# Antibody Fv designs against bacterial ribosomal protein uL18

The starting design is an antibody Fv that sits across a β-sheet of bacterial large ribosomal subunit protein uL18, reaching the neighbouring loops and a helix. Every structure and binding effect described here is computed, not measured.

Target: MAQNVRKRRWLRRKKKTAKKLRASERTRLVVYRSSKHMYAQLVDSASGRTITSLSTRSPSIRAGLKSTKDVTAARRVGEAIAQLALERDIREVDFNRNGFVFTGRVQAVADGAREGGLRF

Starting design: VH: QVQLVQSGAEVKKPGASVKVSCRASGYTFTQQFMSWVRQAPGQGLEWMGWIFPKFDFDDYSQKLQGRVTMTTDTSTNTVYMELRTLQSDDTAVYYCARLLNDVTGSNGDLSLDVWGQGTTVTVSS VL: DVVMTQSPLSLPVTLGQPASISCRSSQSLVNDYGDNNLNWFQQGPGQSPRRLIYKASNRASGVPDRFSGSGSGTDFTLKISRVEAEDVGVYYCMQGLQYPLTFGGGTKVEIK

Numbering is sequential along each chain, and residues without a heavy-chain or light-chain label belong to the target. Heavy-chain aromatics gather around Y32 and Y39 on the sheet, while CDR-H3 hydrogen-bonds to R28 and N98. CDR-L1 meets helix residues K19, K20 and A23, and CDR-L3 lies against the G99–F100 loop. Each design is made from and compared with the reference, the best design so far.

Design 1. Light-chain Y33S (CDR-L1) is paired with light-chain Q98L (CDR-L3). The tyrosine rests on K19, K20 and A23 and hydrogen-bonds to K20 and R28, while the glutamine only grazes R97, G99 and V101. The design is predicted to bind worse and has no reliable pose. Losing the ring against the helix is a plausible cause, though neither substitution is tested alone.

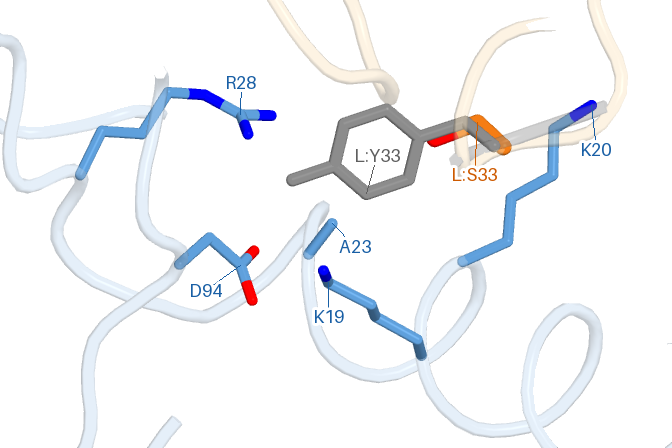
Light-chain Y33S overlaid on the reference pose near K19, K20, A23 and R28, with the old side chain gray, the new one orange and target residues blue. Throughout, dashed lines are the polar contacts of just the one model drawn; some don't hold up in repeat predictions, and the text doesn't count them.

Design 2. Heavy-chain T104I replaces a CDR-H3 threonine that touches G48 and hydrogen-bonds to R28 through its backbone. Predicted binding is weaker. The Fv cannot be placed with confidence, but a larger side chain with no hydroxyl may disturb how this loop sits.

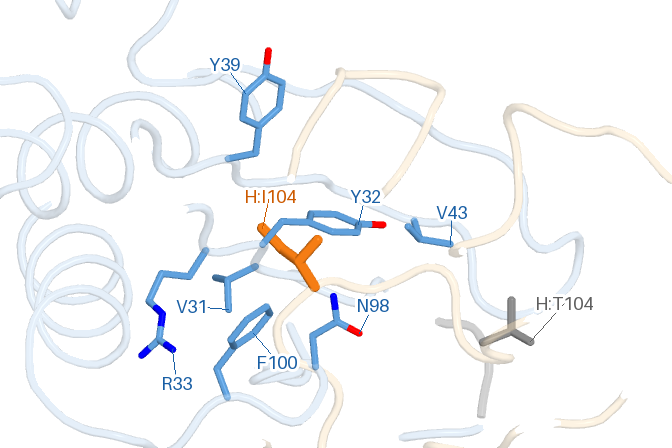
Heavy-chain T104I overlaid on the reference pose, with Y32, R33, Y39 and V43.

Design 3. Light-chain D32W changes a CDR-L1 aspartate that forms a salt bridge with K19. This is predicted to weaken binding, and the pose is uncertain. A bulky, neutral ring is probably a poor exchange for a negative charge beside this lysine-rich helix.

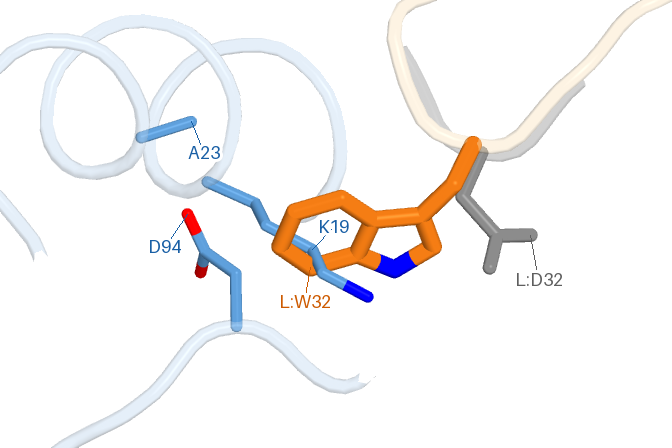
Light-chain D32W overlaid on the reference pose, with K19, A23 and D94.

Design 4. Heavy-chain F55A (CDR-H2) comes with light-chain Y99Q (CDR-L3). The phenylalanine lies against Y39, with a backbone hydrogen bond to R57. The tyrosine covers G99 and F100 and pairs backbones with G99. The design is predicted to bind worse, with no dependable pose. Both substitutions remove packing surface, so either could be responsible.

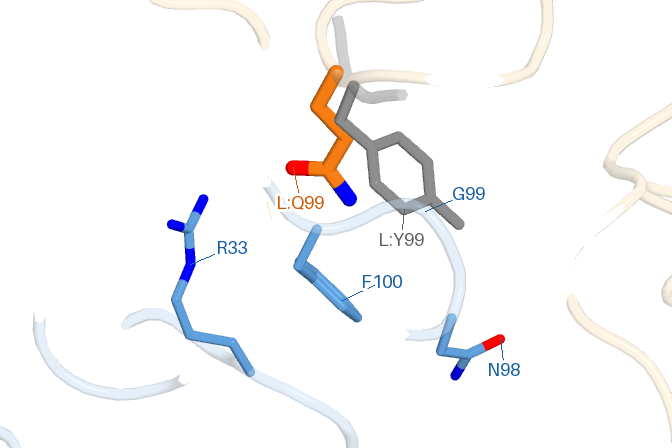
Light-chain Y99Q overlaid on the reference pose, with R33, G99 and F100.

Design 5. Heavy-chain F55L puts leucine in place of the same phenylalanine beside Y39 and R57. Predicted binding is much stronger, and this becomes the reference. The leucine keeps both contacts and also reaches Y32. Heavy-chain F57 gains M38 and R57, while heavy-chain V103 trades packing on V43 for a backbone hydrogen bond to N96. A branched hydrophobe seems to fit against the two tyrosines better than a flat ring.

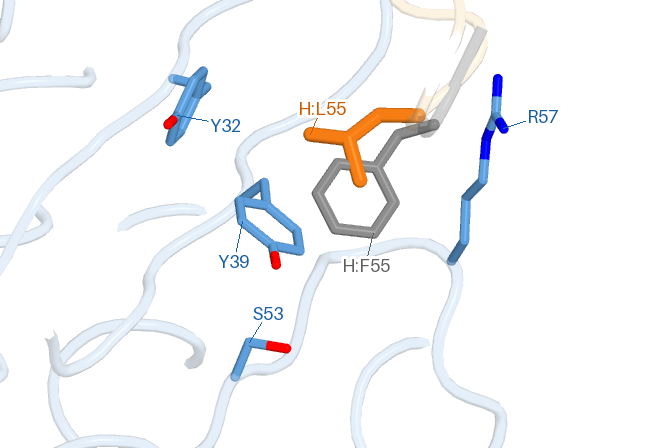
Heavy-chain F55L with Y32, Y39, S53 and R57.

Design 6. Heavy-chain G105W and L110N both alter CDR-H3. In the reference, the glycine just brushes R28 and N96, and the leucine brushes G99. The pair is predicted to weaken binding greatly, and no clear pose emerges. Such light contacts explain little, so crowding or a change in loop shape may be involved.

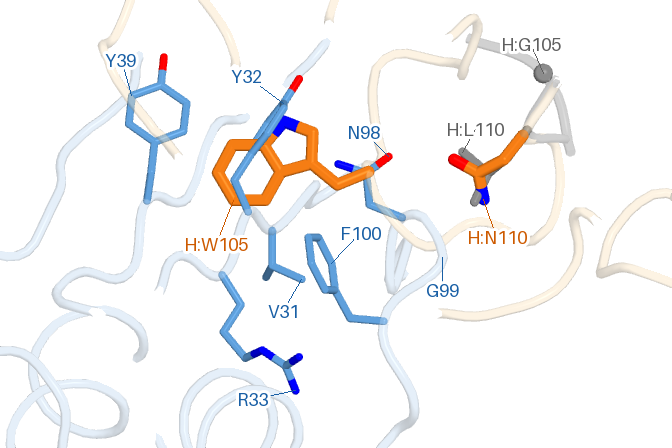
Heavy-chain G105W and L110N overlaid on the reference pose, with Y32, N98, G99 and F100.

Design 7. Heavy-chain D59H (CDR-H2) is combined with heavy-chain V103E (CDR-H3). The aspartate forms a salt bridge with R33 and touches S34 and S35. The valine sits on V30, its backbone bonded to N96. The design is predicted to bind much worse and lacks a trustworthy pose. Removing a charge partner and putting a charge against nonpolar V30 could each contribute.

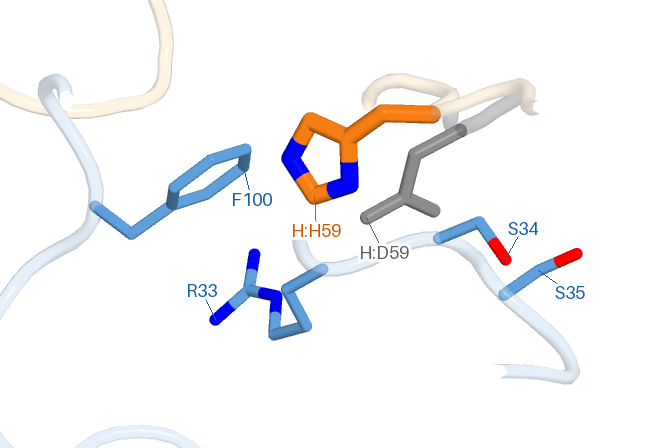
Heavy-chain D59H overlaid on the reference pose, with R33, S34 and S35.

Design 8. Heavy-chain F52Y and F57P change CDR-H2, where the first ring meets Y32 and the second spans Y32, S34, H37, M38, Y39 and R57. Predicted binding is weaker. The new tyrosine keeps Y32 and hydrogen-bonds to Q41, but the proline makes no lasting contact. The pose shifts, and heavy-chain L55 and D56 lose their backbone bonds to R57, although the aspartate gains a salt bridge there. Proline may distort the loop, but its effect is not isolated.

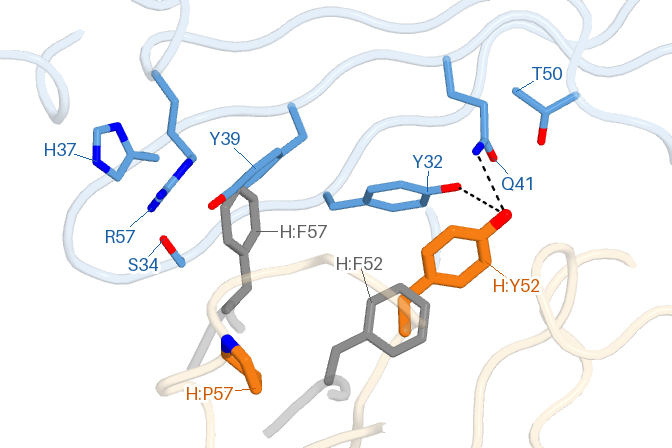
Heavy-chain F52Y and F57P with Y32, Y39, Q41 and R57.

Design 9. Heavy-chain G105A accompanies light-chain Y99W. The glycine lightly touches R28 and N96, and the tyrosine lies along G99 and F100. This design is predicted to bind worse. The alanine grazes only R28, while the tryptophan keeps the tyrosine's contacts and adds a hydrogen bond to the N98 backbone. The contacts do not explain the loss; as in design 6, the loop may need glycine's flexibility.

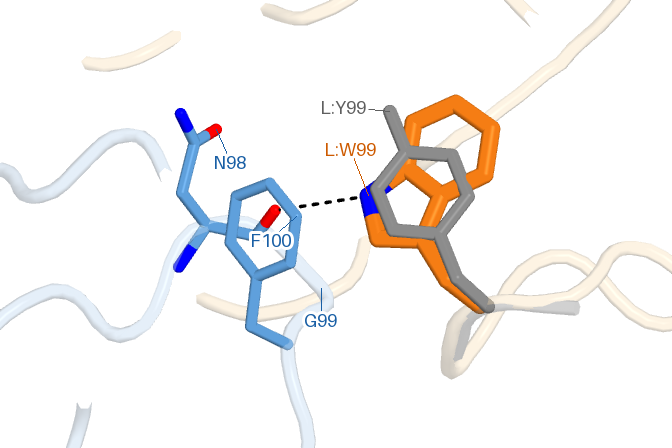
Light-chain Y99W with N98, G99 and F100.

Design 10. Heavy-chain F52V shrinks a ring that rests on Y32, and heavy-chain G108W enlarges a CDR-H3 glycine that hardly reaches G99. Together they are predicted to strengthen binding, and both pass into the reference. The valine has no stable contact, but the tryptophan spreads over R97, N98 and G99. Light-chain D32 gains a salt bridge with R97, while heavy-chain D59 loses its bridge with R33 and bonds to the S35 backbone. Covering the R97–G99 loop may help, though the credit cannot be divided.

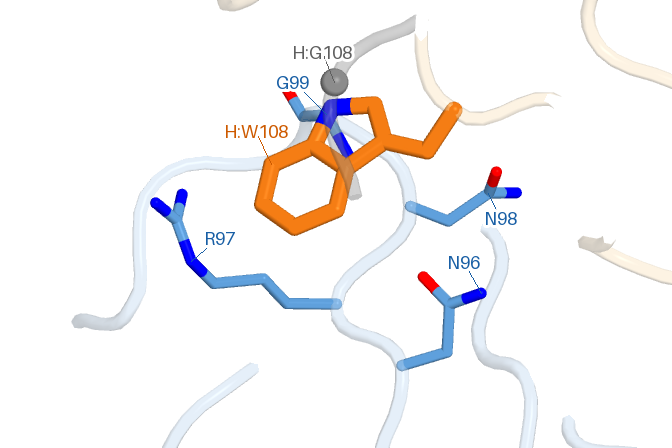
Heavy-chain G108W with N96, R97, N98 and G99.

Design 11. Heavy-chain F57A removes a ring that now touches Y32, R33, S34, H37, M38 and Y39. Predicted binding is much weaker. The alanine reaches only Y39, and the backbone bond of heavy-chain D56 moves from R57 to Y39. With these neighbours, the ring apparently supplies packing that nothing replaces.

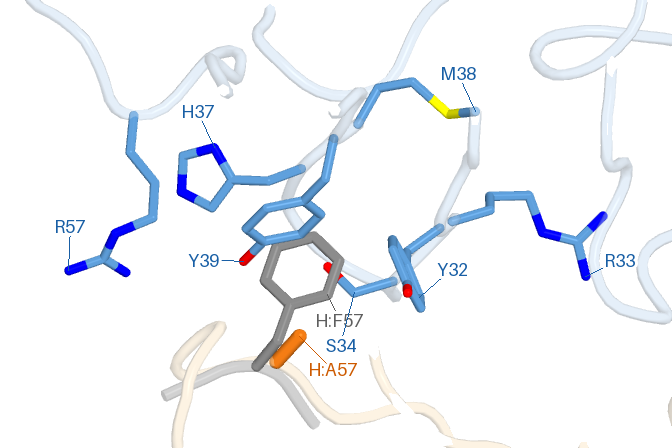
Heavy-chain F57A with Y32, S34, H37, M38 and Y39.

Design 12. Heavy-chain N107G replaces a CDR-H3 asparagine that contacted N96, R97 and N98 at the start but has no persistent target contact in the reference. The design is predicted to bind much worse, and its placement is unreliable. Direct contacts do not account for this; the asparagine may support the loop's shape.

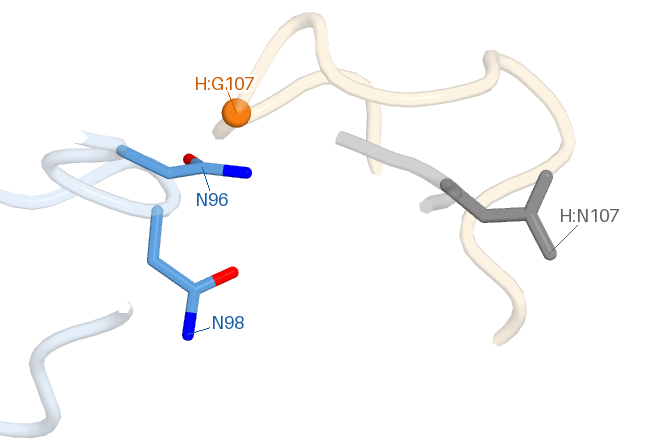
Heavy-chain N107G overlaid on the reference pose, with N96 and N98.

Design 13. Heavy-chain F33M (CDR-H1) is joined by light-chain L97H (CDR-L3). The phenylalanine leans on Y32, and the leucine skims G99. The pair is predicted to weaken binding sharply, leaving no convincing pose. Histidine may fit poorly, or methionine may not suit these surroundings; the result cannot distinguish them.

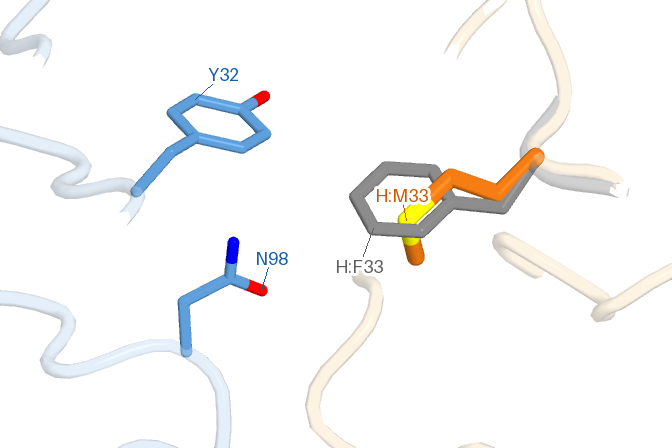
Heavy-chain F33M overlaid on the reference pose, with Y32 and N98.

Design 14. Heavy-chain F33M and F57A are combined, replacing the ring on Y32 and the ring covering Y32–S34 and H37–Y39. The design is predicted to bind better and becomes the reference. Methionine keeps Y32, and alanine touches only Y39. The pose shifts: heavy-chain W50 and V52 gain Y32 and heavy-chain K54 reaches T50, while heavy-chain W108 leaves N98 and G99. Since heavy-chain F57A alone is unfavorable on the same reference, the flexible methionine probably permits a repacking that compensates for the missing ring.

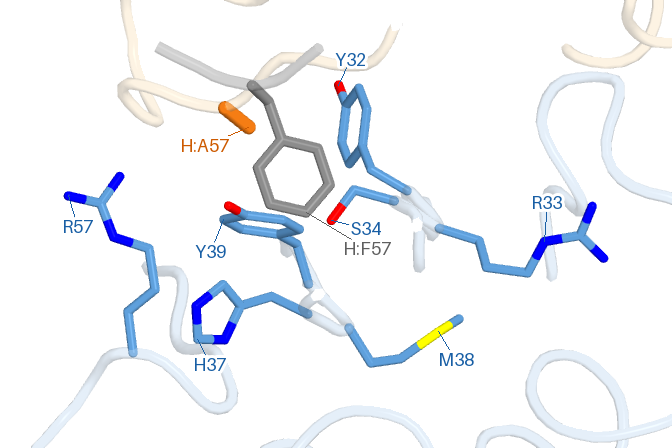
Heavy-chain F57A with Y32, R33, S34 and Y39.

Design 14 is the best overall, with a confidently modelled interface and much stronger predicted binding than the start. It carries heavy-chain F33M, F52V, F55L, F57A and G108W, with the light chain unchanged.

Final design: VH: QVQLVQSGAEVKKPGASVKVSCRASGYTFTQQMMSWVRQAPGQGLEWMGWIVPKLDADDYSQKLQGRVTMTTDTSTNTVYMELRTLQSDDTAVYYCARLLNDVTGSNWDLSLDVWGQGTTVTVSS VL: DVVMTQSPLSLPVTLGQPASISCRSSQSLVNDYGDNNLNWFQQGPGQSPRRLIYKASNRASGVPDRFSGSGSGTDFTLKISRVEAEDVGVYYCMQGLQYPLTFGGGTKVEIK

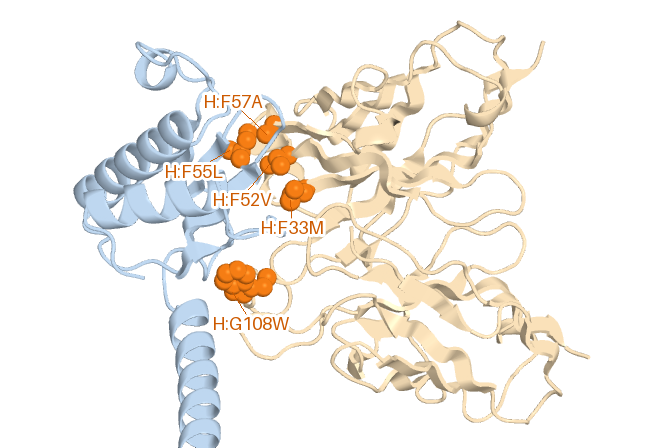
The whole final complex, with the target pale blue, the binder pale orange and side chains that differ from the start as orange spheres.

Against this target, the predictions favor a closely fitted hydrophobic patch over Y32 and Y39, built from heavy-chain M33, W50, V52, L55 and A57. Leucine at heavy-chain position 55 is the clearest single gain. Acidic side chains suit the basic surface around this patch: heavy-chain D56 meets R57, heavy-chain D102 meets R28 and light-chain D35 meets K20. Heavy-chain D59 and N101 supply hydrogen bonds to S35 and to N96 and N98, respectively. Tyrosines at light-chain positions 33 and 99 cover the helix and the G99–F100 loop. Heavy-chain W108 is retained, although it is no longer a main contact.

The predictions disfavor heavy-chain T104I and N107G, light-chain D32W, and heavy-chain F57A without the accompanying methionine. Paired substitutions also suggest, less firmly, keeping heavy-chain G105 and V103 and avoiding proline at heavy-chain position 57. Side chains around Y32 are best judged together, because a substitution that weakens predicted binding alone can be part of a favorable pair.